# A nanobody against an IS200/IS605 family transposase

The target is a bacterial transposase of the IS200/IS605 family, a group of enzymes that move DNA elements around genomes.

Target sequence: MRRSFTQLWVHCVWATWDRTPLLVSDGERAVYVAIPAKCDDLGCEPLAIGGIADHVHLVVRIPATLAVARLMKEVKGASSHLVTHQISSGDFFKWHGSYGALTVGKDSVNAVKAYIERQEEHHNAVTIVADWEQCGTNEE

Starting nanobody: QVQLVESGGGLVQAGGSLRLSCAASGSSRRIYYMGWYRQAPGKQRELVAAIILVTRLEYADSVKGRFTLSRDNAKNTVYLQMNSLKPEDTAVYYCNVMNPPDYWGQGTQVTVSS

A model of the two together, with the target as the first chain:
Amino acid sequence: MRRSFTQLWVHCVWATWDRTPLLVSDGERAVYVAIPAKCDDLGCEPLAIGGIADHVHLVVRIPATLAVARLMKEVKGASSHLVTHQISSGDFFKWHGSYGALTVGKDSVNAVKAYIERQEEHHNAVTIVADWEQCGTNEE
Amino acid sequence: QVQLVESGGGLVQAGGSLRLSCAASGSSRRIYYMGWYRQAPGKQRELVAAIILVTRLEYADSVKGRFTLSRDNAKNTVYLQMNSLKPEDTAVYYCNVMNPPDYWGQGTQVTVSS
Repeated sequence: MRRSFTQLWVHCVWATWDRTPLLVSDGERAVYVAIPAKCDDLGCEPLAIGGIADHVHLVVRIPATLAVARLMKEVKGASSHLVTHQISSGDFFKWHGSYGALTVGKDSVNAVKAYIERQEEHHNAVTIVADWEQCGTNEE
Repeated sequence: QVQLVESGGGLVQAGGSLRLSCAASGSSRRIYYMGWYRQAPGKQRELVAAIILVTRLEYADSVKGRFTLSRDNAKNTVYLQMNSLKPEDTAVYYCNVMNPPDYWGQGTQVTVSS
């Protein structure tokens, strides 16, 4: 049997609980390692990850069989678990319960990667793309 | 178990260049964090440069513009090109992989004479 050809990219964005600046120092490093590792486990190809202290962006190529909601549950769970077991501070860490996810066309993948890789620069210079910063709400 | 092989250290005069190399092997999963730390006598180990995922680079402020980190993904190898070296860059340089857990190289001495 032949496998189907797919090229499916999603730009995911989500925040810390209450937009608290929790993504700092070793916690930030742990998050940026745990999420790509979990993407690998799920058969995804992570292309870029970045953010500032209160939110994370991920652009990832996903298999046709993976629901975006499952991807988000898994990467949030893995990253929050590593942060709480990796950092010595015992500080509070929790993700907001929602997320934003946008499909990314082939011609836009490199632009989204570049945006994600320069998150601090974009937020400092106020060169953000508002549609790419939508993290969702707690509704529904 | 991840194993790290470091090379490229040595003695160089101020203003000179060195290229450090760190090859990682033995990982059962892709390695998404590789970096270099350094430790001078009497000081704490500090980050020099790291690459996260394929493309995200972080540098210590003291080395920006002088050091360049690059990665050969096929070989799981990172290279630290160190230009315009200063005596204050003298330290033992350690390769690091976070996969969890952290893995550390044995260190390579870099000595910059004035």

The site combines a helical surface, chiefly target residues 26 to 41, with strand residues 46 to 50. Numbering runs sequentially along each chain, not by an antibody scheme. All structures and binding outcomes here are computer predictions, not measurements.

Each mutant carries a substitution in the binder and is compared with the reference, the best design so far, which is initially the starting nanobody.

## CDR1 and CDR2 contacts

Does p.Tyr32Leu, in CDR1, leave predicted affinity intact?

Result: Yes, it is essentially intact. The binder's tyrosine lies against target Pro36, Ala37, Asp40 and Pro46 and hydrogen-bonds to Asp40. Leucine keeps only Pro36 and Ala37, but binder Arg30 forms a salt bridge with Asp40, which may compensate. The reference stays.

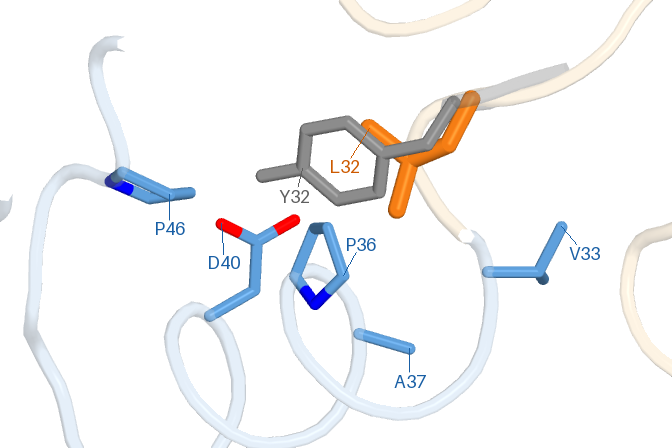
p.Tyr32Leu near target Pro36, Ala37 and Asp40, with the old side chain gray, the new one orange and target residues blue. Throughout, dashed lines are the polar contacts of just the one model drawn; some don't hold up in repeat predictions, and the text doesn't count them.

In what direction, if any, would p.Thr55Tyr in CDR2 move predicted binding?

Result: It stays put. Threonine hydrogen-bonds to target Glu117. Tyrosine instead rests against Glu117 and bonds to the backbone of target Ile49, apparently an even trade, so it is not adopted.

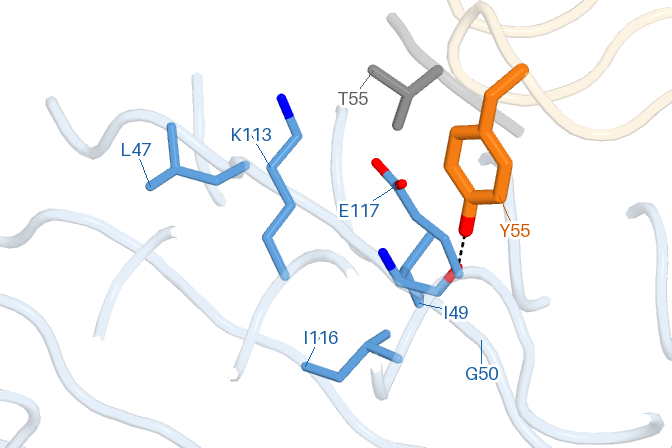
p.Thr55Tyr near target Ile49 and Glu117.

## Around the target's charged residues

Is the CDR3 mutant p.Met98Asp predicted to bind worse than the reference?

Result: No, it is equivalent. Methionine touches target Arg29 and Val33. Aspartate keeps both and adds a salt bridge to the arginine, a gain perhaps cancelled by the cost of drawing a charge out of water. Methionine stays.

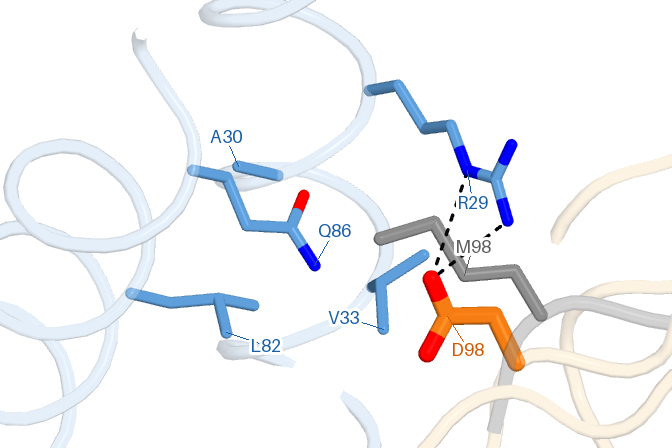
p.Met98Asp near target Arg29 and Val33.

Which way does predicted binding move with p.Met98Glu?

Result: Downward. Glutamate, one carbon longer than aspartate, touches target Val33 but misses Arg29, and binder Pro100 loses Val33. An acid here seems tolerable only when it pairs with the arginine.

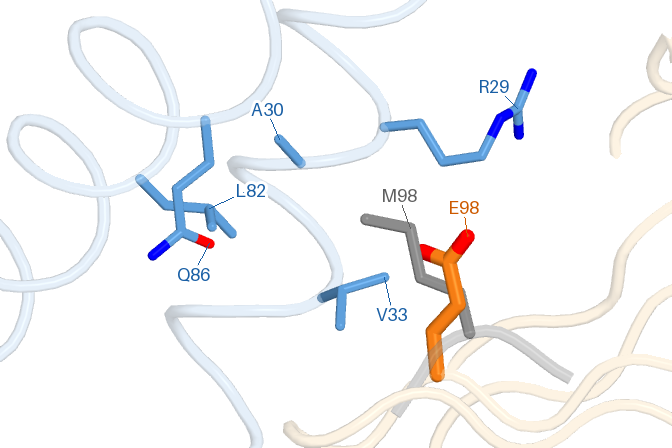
p.Met98Glu near target Arg29 and Val33.

If you tried p.Arg30Gln in CDR1, what would you expect for binding?

Result: Essentially no predicted change. Arginine leans on target Asp40, whereas glutamine hardly reaches it. That contact seems to contribute little, and the reference is unchanged.

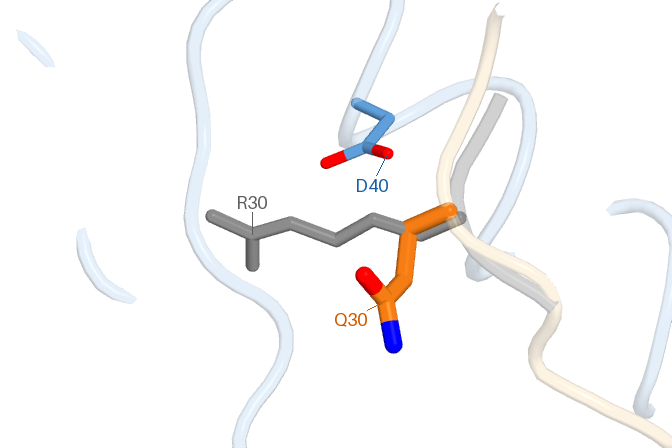
p.Arg30Gln near target Asp40.

## Across the binding loops

True or false: p.Thr55Ser is predicted to outperform the reference.

Result: True. Serine drops threonine's methyl group and keeps the hydrogen bond to target Glu117, while binder Arg30 slips off target Asp40. These contacts do not explain the gain. This mutant becomes the reference.

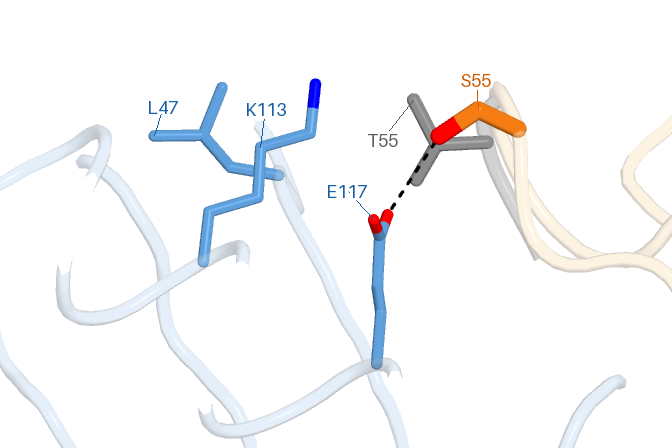
p.Thr55Ser near target Leu47, Lys113 and Glu117.

Does p.Tyr33Trp, in CDR1, leave predicted affinity intact?

Result: No, it actually increases. Both rings sit against target Arg29 and Val33, but the broader indole may cover them better. Binder Tyr32 also trades target Pro46 for Val33, and binder Leu53 loses target Leu47. Trp33 joins Ser55 in the reference.

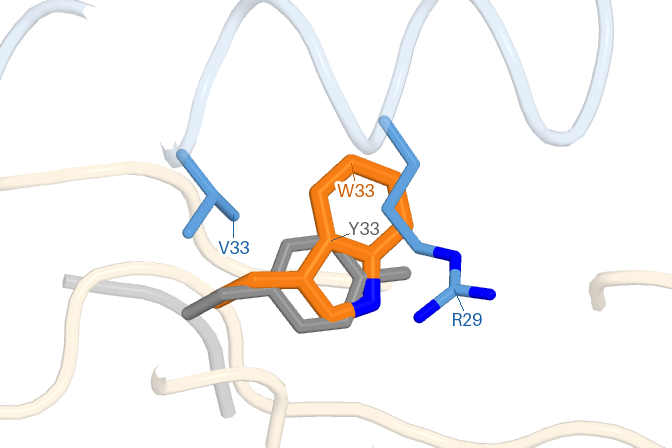
p.Tyr33Trp near target Arg29 and Val33.

In what direction, if any, would p.Pro101Gly in CDR3 move predicted binding?

Result: Upward. Neither residue holds a lasting contact with the target, so the effect is probably indirect, with flexible glycine letting the loop settle. Binder Asn96 now rests on target Arg29 and binder Pro100 on target Ala37, while the binder's own Arg29 hydrogen-bonds to the Ala37 backbone. Gly101 is carried forward.

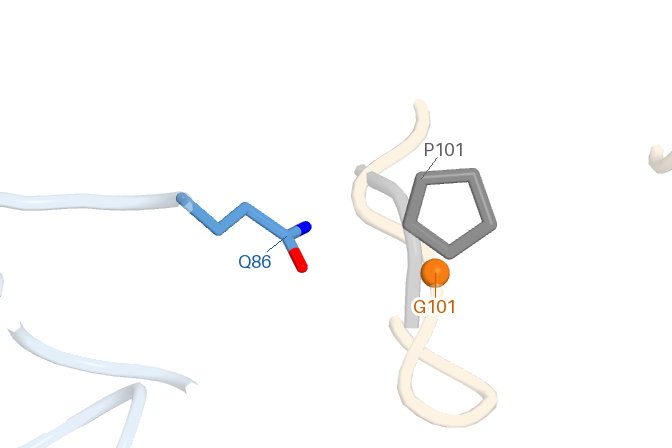
p.Pro101Gly near target Gln86.

## CDR2 and neighboring CDR1

Is p.Glu58Leu, in CDR2, predicted to bind worse than the reference?

Result: No, it is equivalent. Glutamate sits near the like charge of target Glu28, which leucine only grazes. Any relief may be offset by lost hydrogen bonds, from binder Arg29 and Arg56 to the backbone of target Ala37 and Ile49 respectively. Glutamate stays.

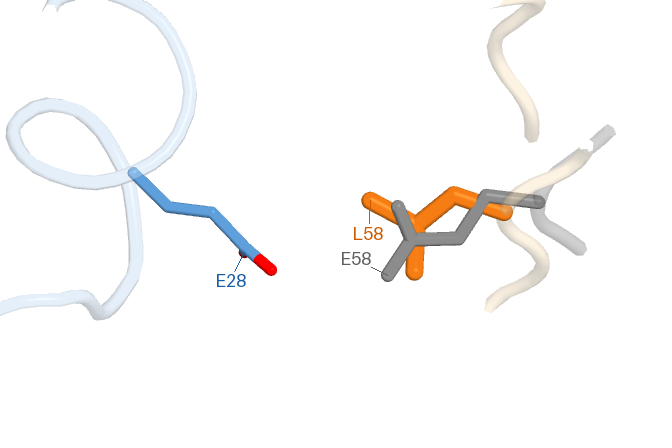
p.Glu58Leu near target Glu28.

Which way does predicted binding move with p.Leu53Gly in CDR2?

Result: Downward. Leucine fills a nonpolar patch of target Pro36, Pro46 and Ala48, while glycine merely brushes target Tyr32 and Ile49. Binder Val54 moves onto the strand, but binder Arg56 loses its hold on target Tyr32 and Ile49. The patch appears to need a side chain at 53.

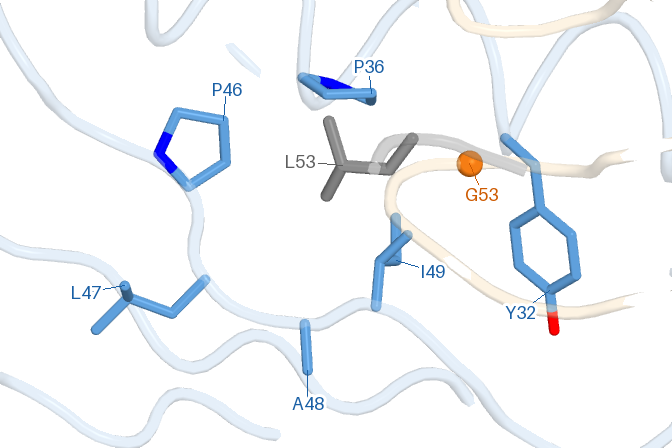
p.Leu53Gly near target Pro36, Pro46 and Ala48.

If you tried p.Arg30His, what would you anticipate for binding?

Result: Essentially no predicted change. In this reference the arginine forms a salt bridge with target Asp40, which histidine scarcely touches. As with glutamine, that pairing looks dispensable, though arginine is retained.

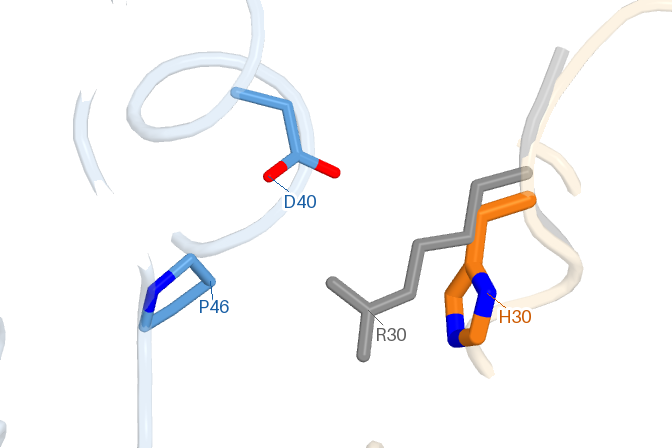
p.Arg30His near target Asp40 and Pro46.

True or false: p.Leu53Phe would beat the reference in predicted binding.

Result: False, the two tie. Phenylalanine keeps leucine's contacts and adds target Leu47 and Ile49. Meanwhile binder Arg56 exchanges target Ile49 and Glu117 for a salt bridge with Glu28, so gains and losses may balance. Leucine stays.

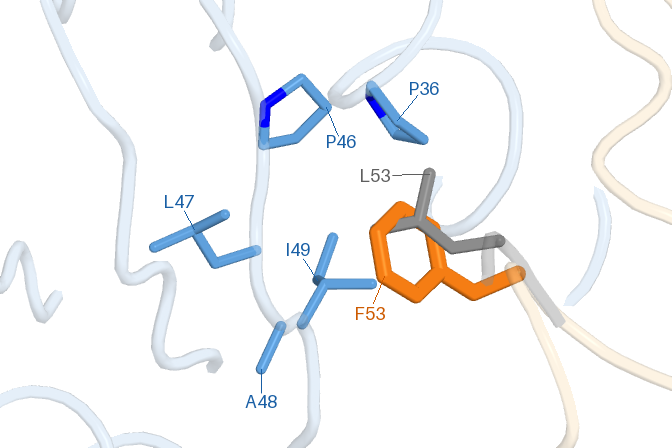
p.Leu53Phe near target Pro36, Pro46, Leu47, Ala48 and Ile49.

Does p.Trp33Glu leave predicted affinity intact?

Result: No, it drops sharply. Glutamate forms a salt bridge with target Arg29 but gives up the ring's packing against that residue and Val33. Binder Asn96 also stops resting on the arginine. Charge pairing seems a poor replacement for aromatic surface here.

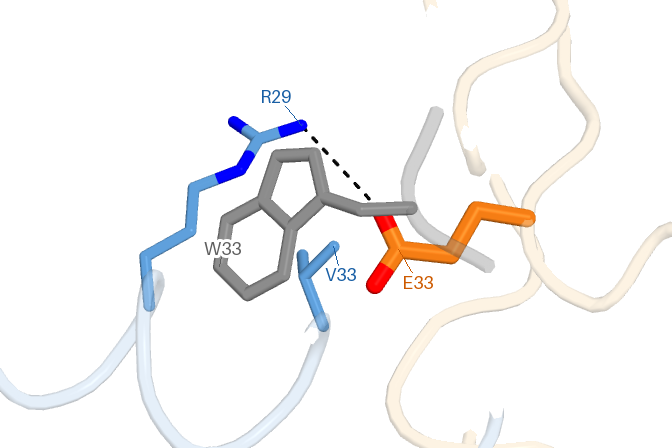
p.Trp33Glu near target Arg29 and Val33.

In what direction, if any, would p.Leu53Trp move predicted binding?

Result: Downward. Tryptophan keeps target Pro36, Pro46 and Ala48 and adds Leu47, while binder Arg56 loses target Glu117. Phenylalanine loses that contact too without penalty, so the contacts leave the decline unexplained. The indole may simply be too bulky.

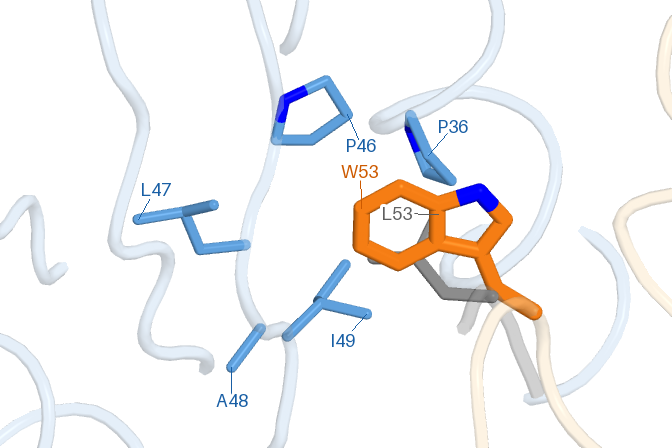
p.Leu53Trp near target Pro36, Pro46, Leu47 and Ala48.

Is the CDR2 mutant p.Ile52Val predicted to bind worse than the reference?

Result: No, it is equivalent. Either branched side chain sits against target Tyr32. Binder Arg29 and Arg56 lose their hydrogen bonds to the target backbone at no evident cost. Isoleucine stays.

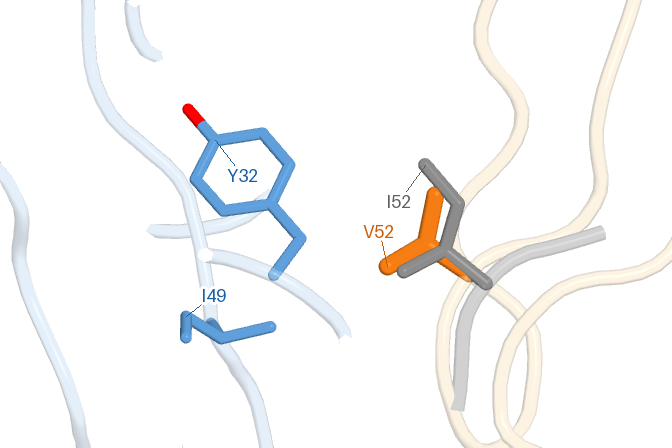
p.Ile52Val near target Tyr32 and Ile49.

Which way does predicted binding move with p.Val54Leu in CDR2?

Result: It stays flat. Valine only skims target Leu47, whereas leucine lies along Pro46, Leu47 and Ala48 and forms a main-chain hydrogen bond with Ile49. However, binder Arg30 and Tyr32 loosen from target Asp40, and binder Leu53 leaves target Pro36. Gains on the strand seem to be paid for on the helix, and valine stays.

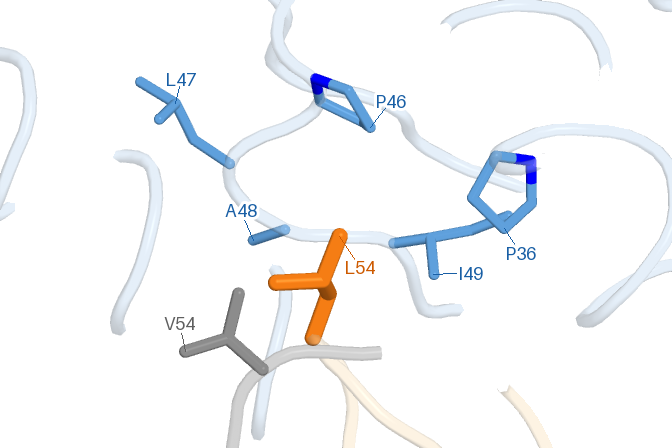
p.Val54Leu near target Pro46, Leu47, Ala48 and Ile49.

## The helical face

If you tried p.Pro100Met in CDR3, what would you expect for binding?

Result: Essentially no predicted change. Proline touches target Ala37, and the longer methionine also reaches Val33, Ala34 and Leu82. Binder Trp33 loses target Val33, however, which may cancel the benefit. Proline stays.

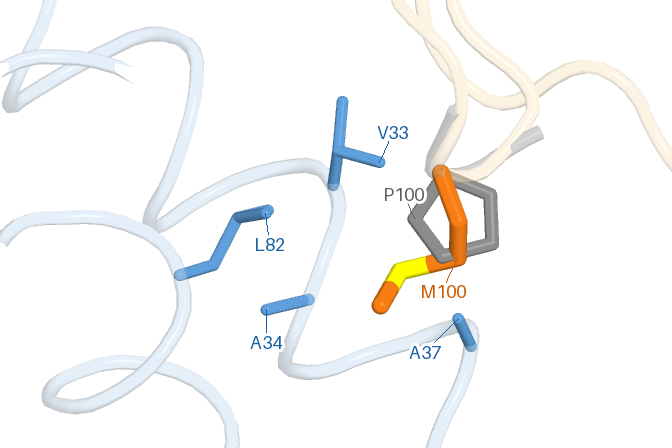
p.Pro100Met near target Val33, Ala34, Ala37 and Leu82.

True or false: p.Tyr32Gln is predicted to outperform the reference.

Result: False, it underperforms. Glutamine keeps target Val33 and Ala37 but loses tyrosine's contact with Pro36 and its hold on Asp40. Leucine, tolerated in the starting design, also gives up Asp40 but keeps Pro36, suggesting that nonpolar packing matters more than the hydrogen bond.

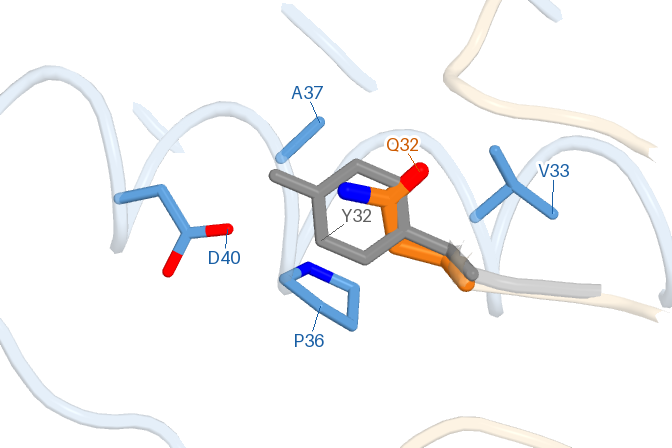
p.Tyr32Gln near target Val33, Pro36, Ala37 and Asp40.

## What this target wants

The best design is p.Tyr33Trp + p.Thr55Ser + p.Pro101Gly. It is predicted to bind far better than the start, with a confidently modelled interface.

Final sequence: QVQLVESGGGLVQAGGSLRLSCAASGSSRRIYWMGWYRQAPGKQRELVAAIILVSRLEYADSVKGRFTLSRDNAKNTVYLQMNSLKPEDTAVYYCNVMNPGDYWGQGTQVTVSS

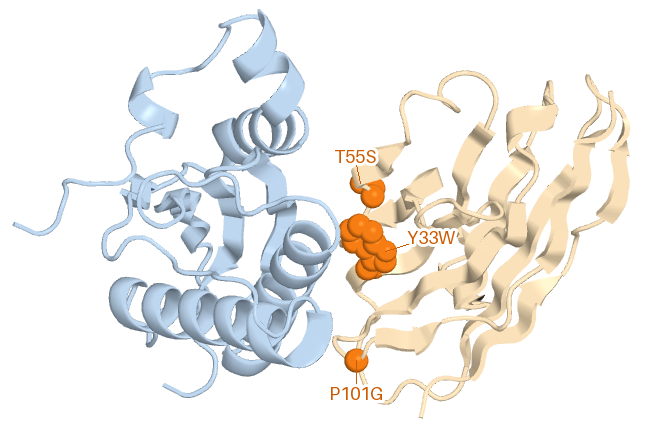
The final complex, with the target pale blue, the binder pale orange and the side chains that differ from the start as orange spheres.

The predictions favor nonpolar cover for the target's helix and adjoining strand. Binder position 33 does best with tryptophan over target Arg29 and Val33. Position 32 suits tyrosine, or apparently leucine, against target Pro36 and Ala37. Position 53 needs leucine or phenylalanine at target Pro36, Pro46 and Ala48. Small residues are favored at 55 (serine) and 101 (glycine), probably for indirect reasons.

In the final model, binder Tyr37, Asn96, Met98 and Asp102 also surround target Arg29, and binder Arg29 pairs with target Asp41. Binder positions 30, 52, 54, 58 and 100 tolerate the substitutions tried without gaining from them.

The predictions argue against glutamate at binder position 33 or 98, glutamine at 32, and glycine or tryptophan at 53. Above all, they warn against trading aromatic packing at 33 for a salt bridge.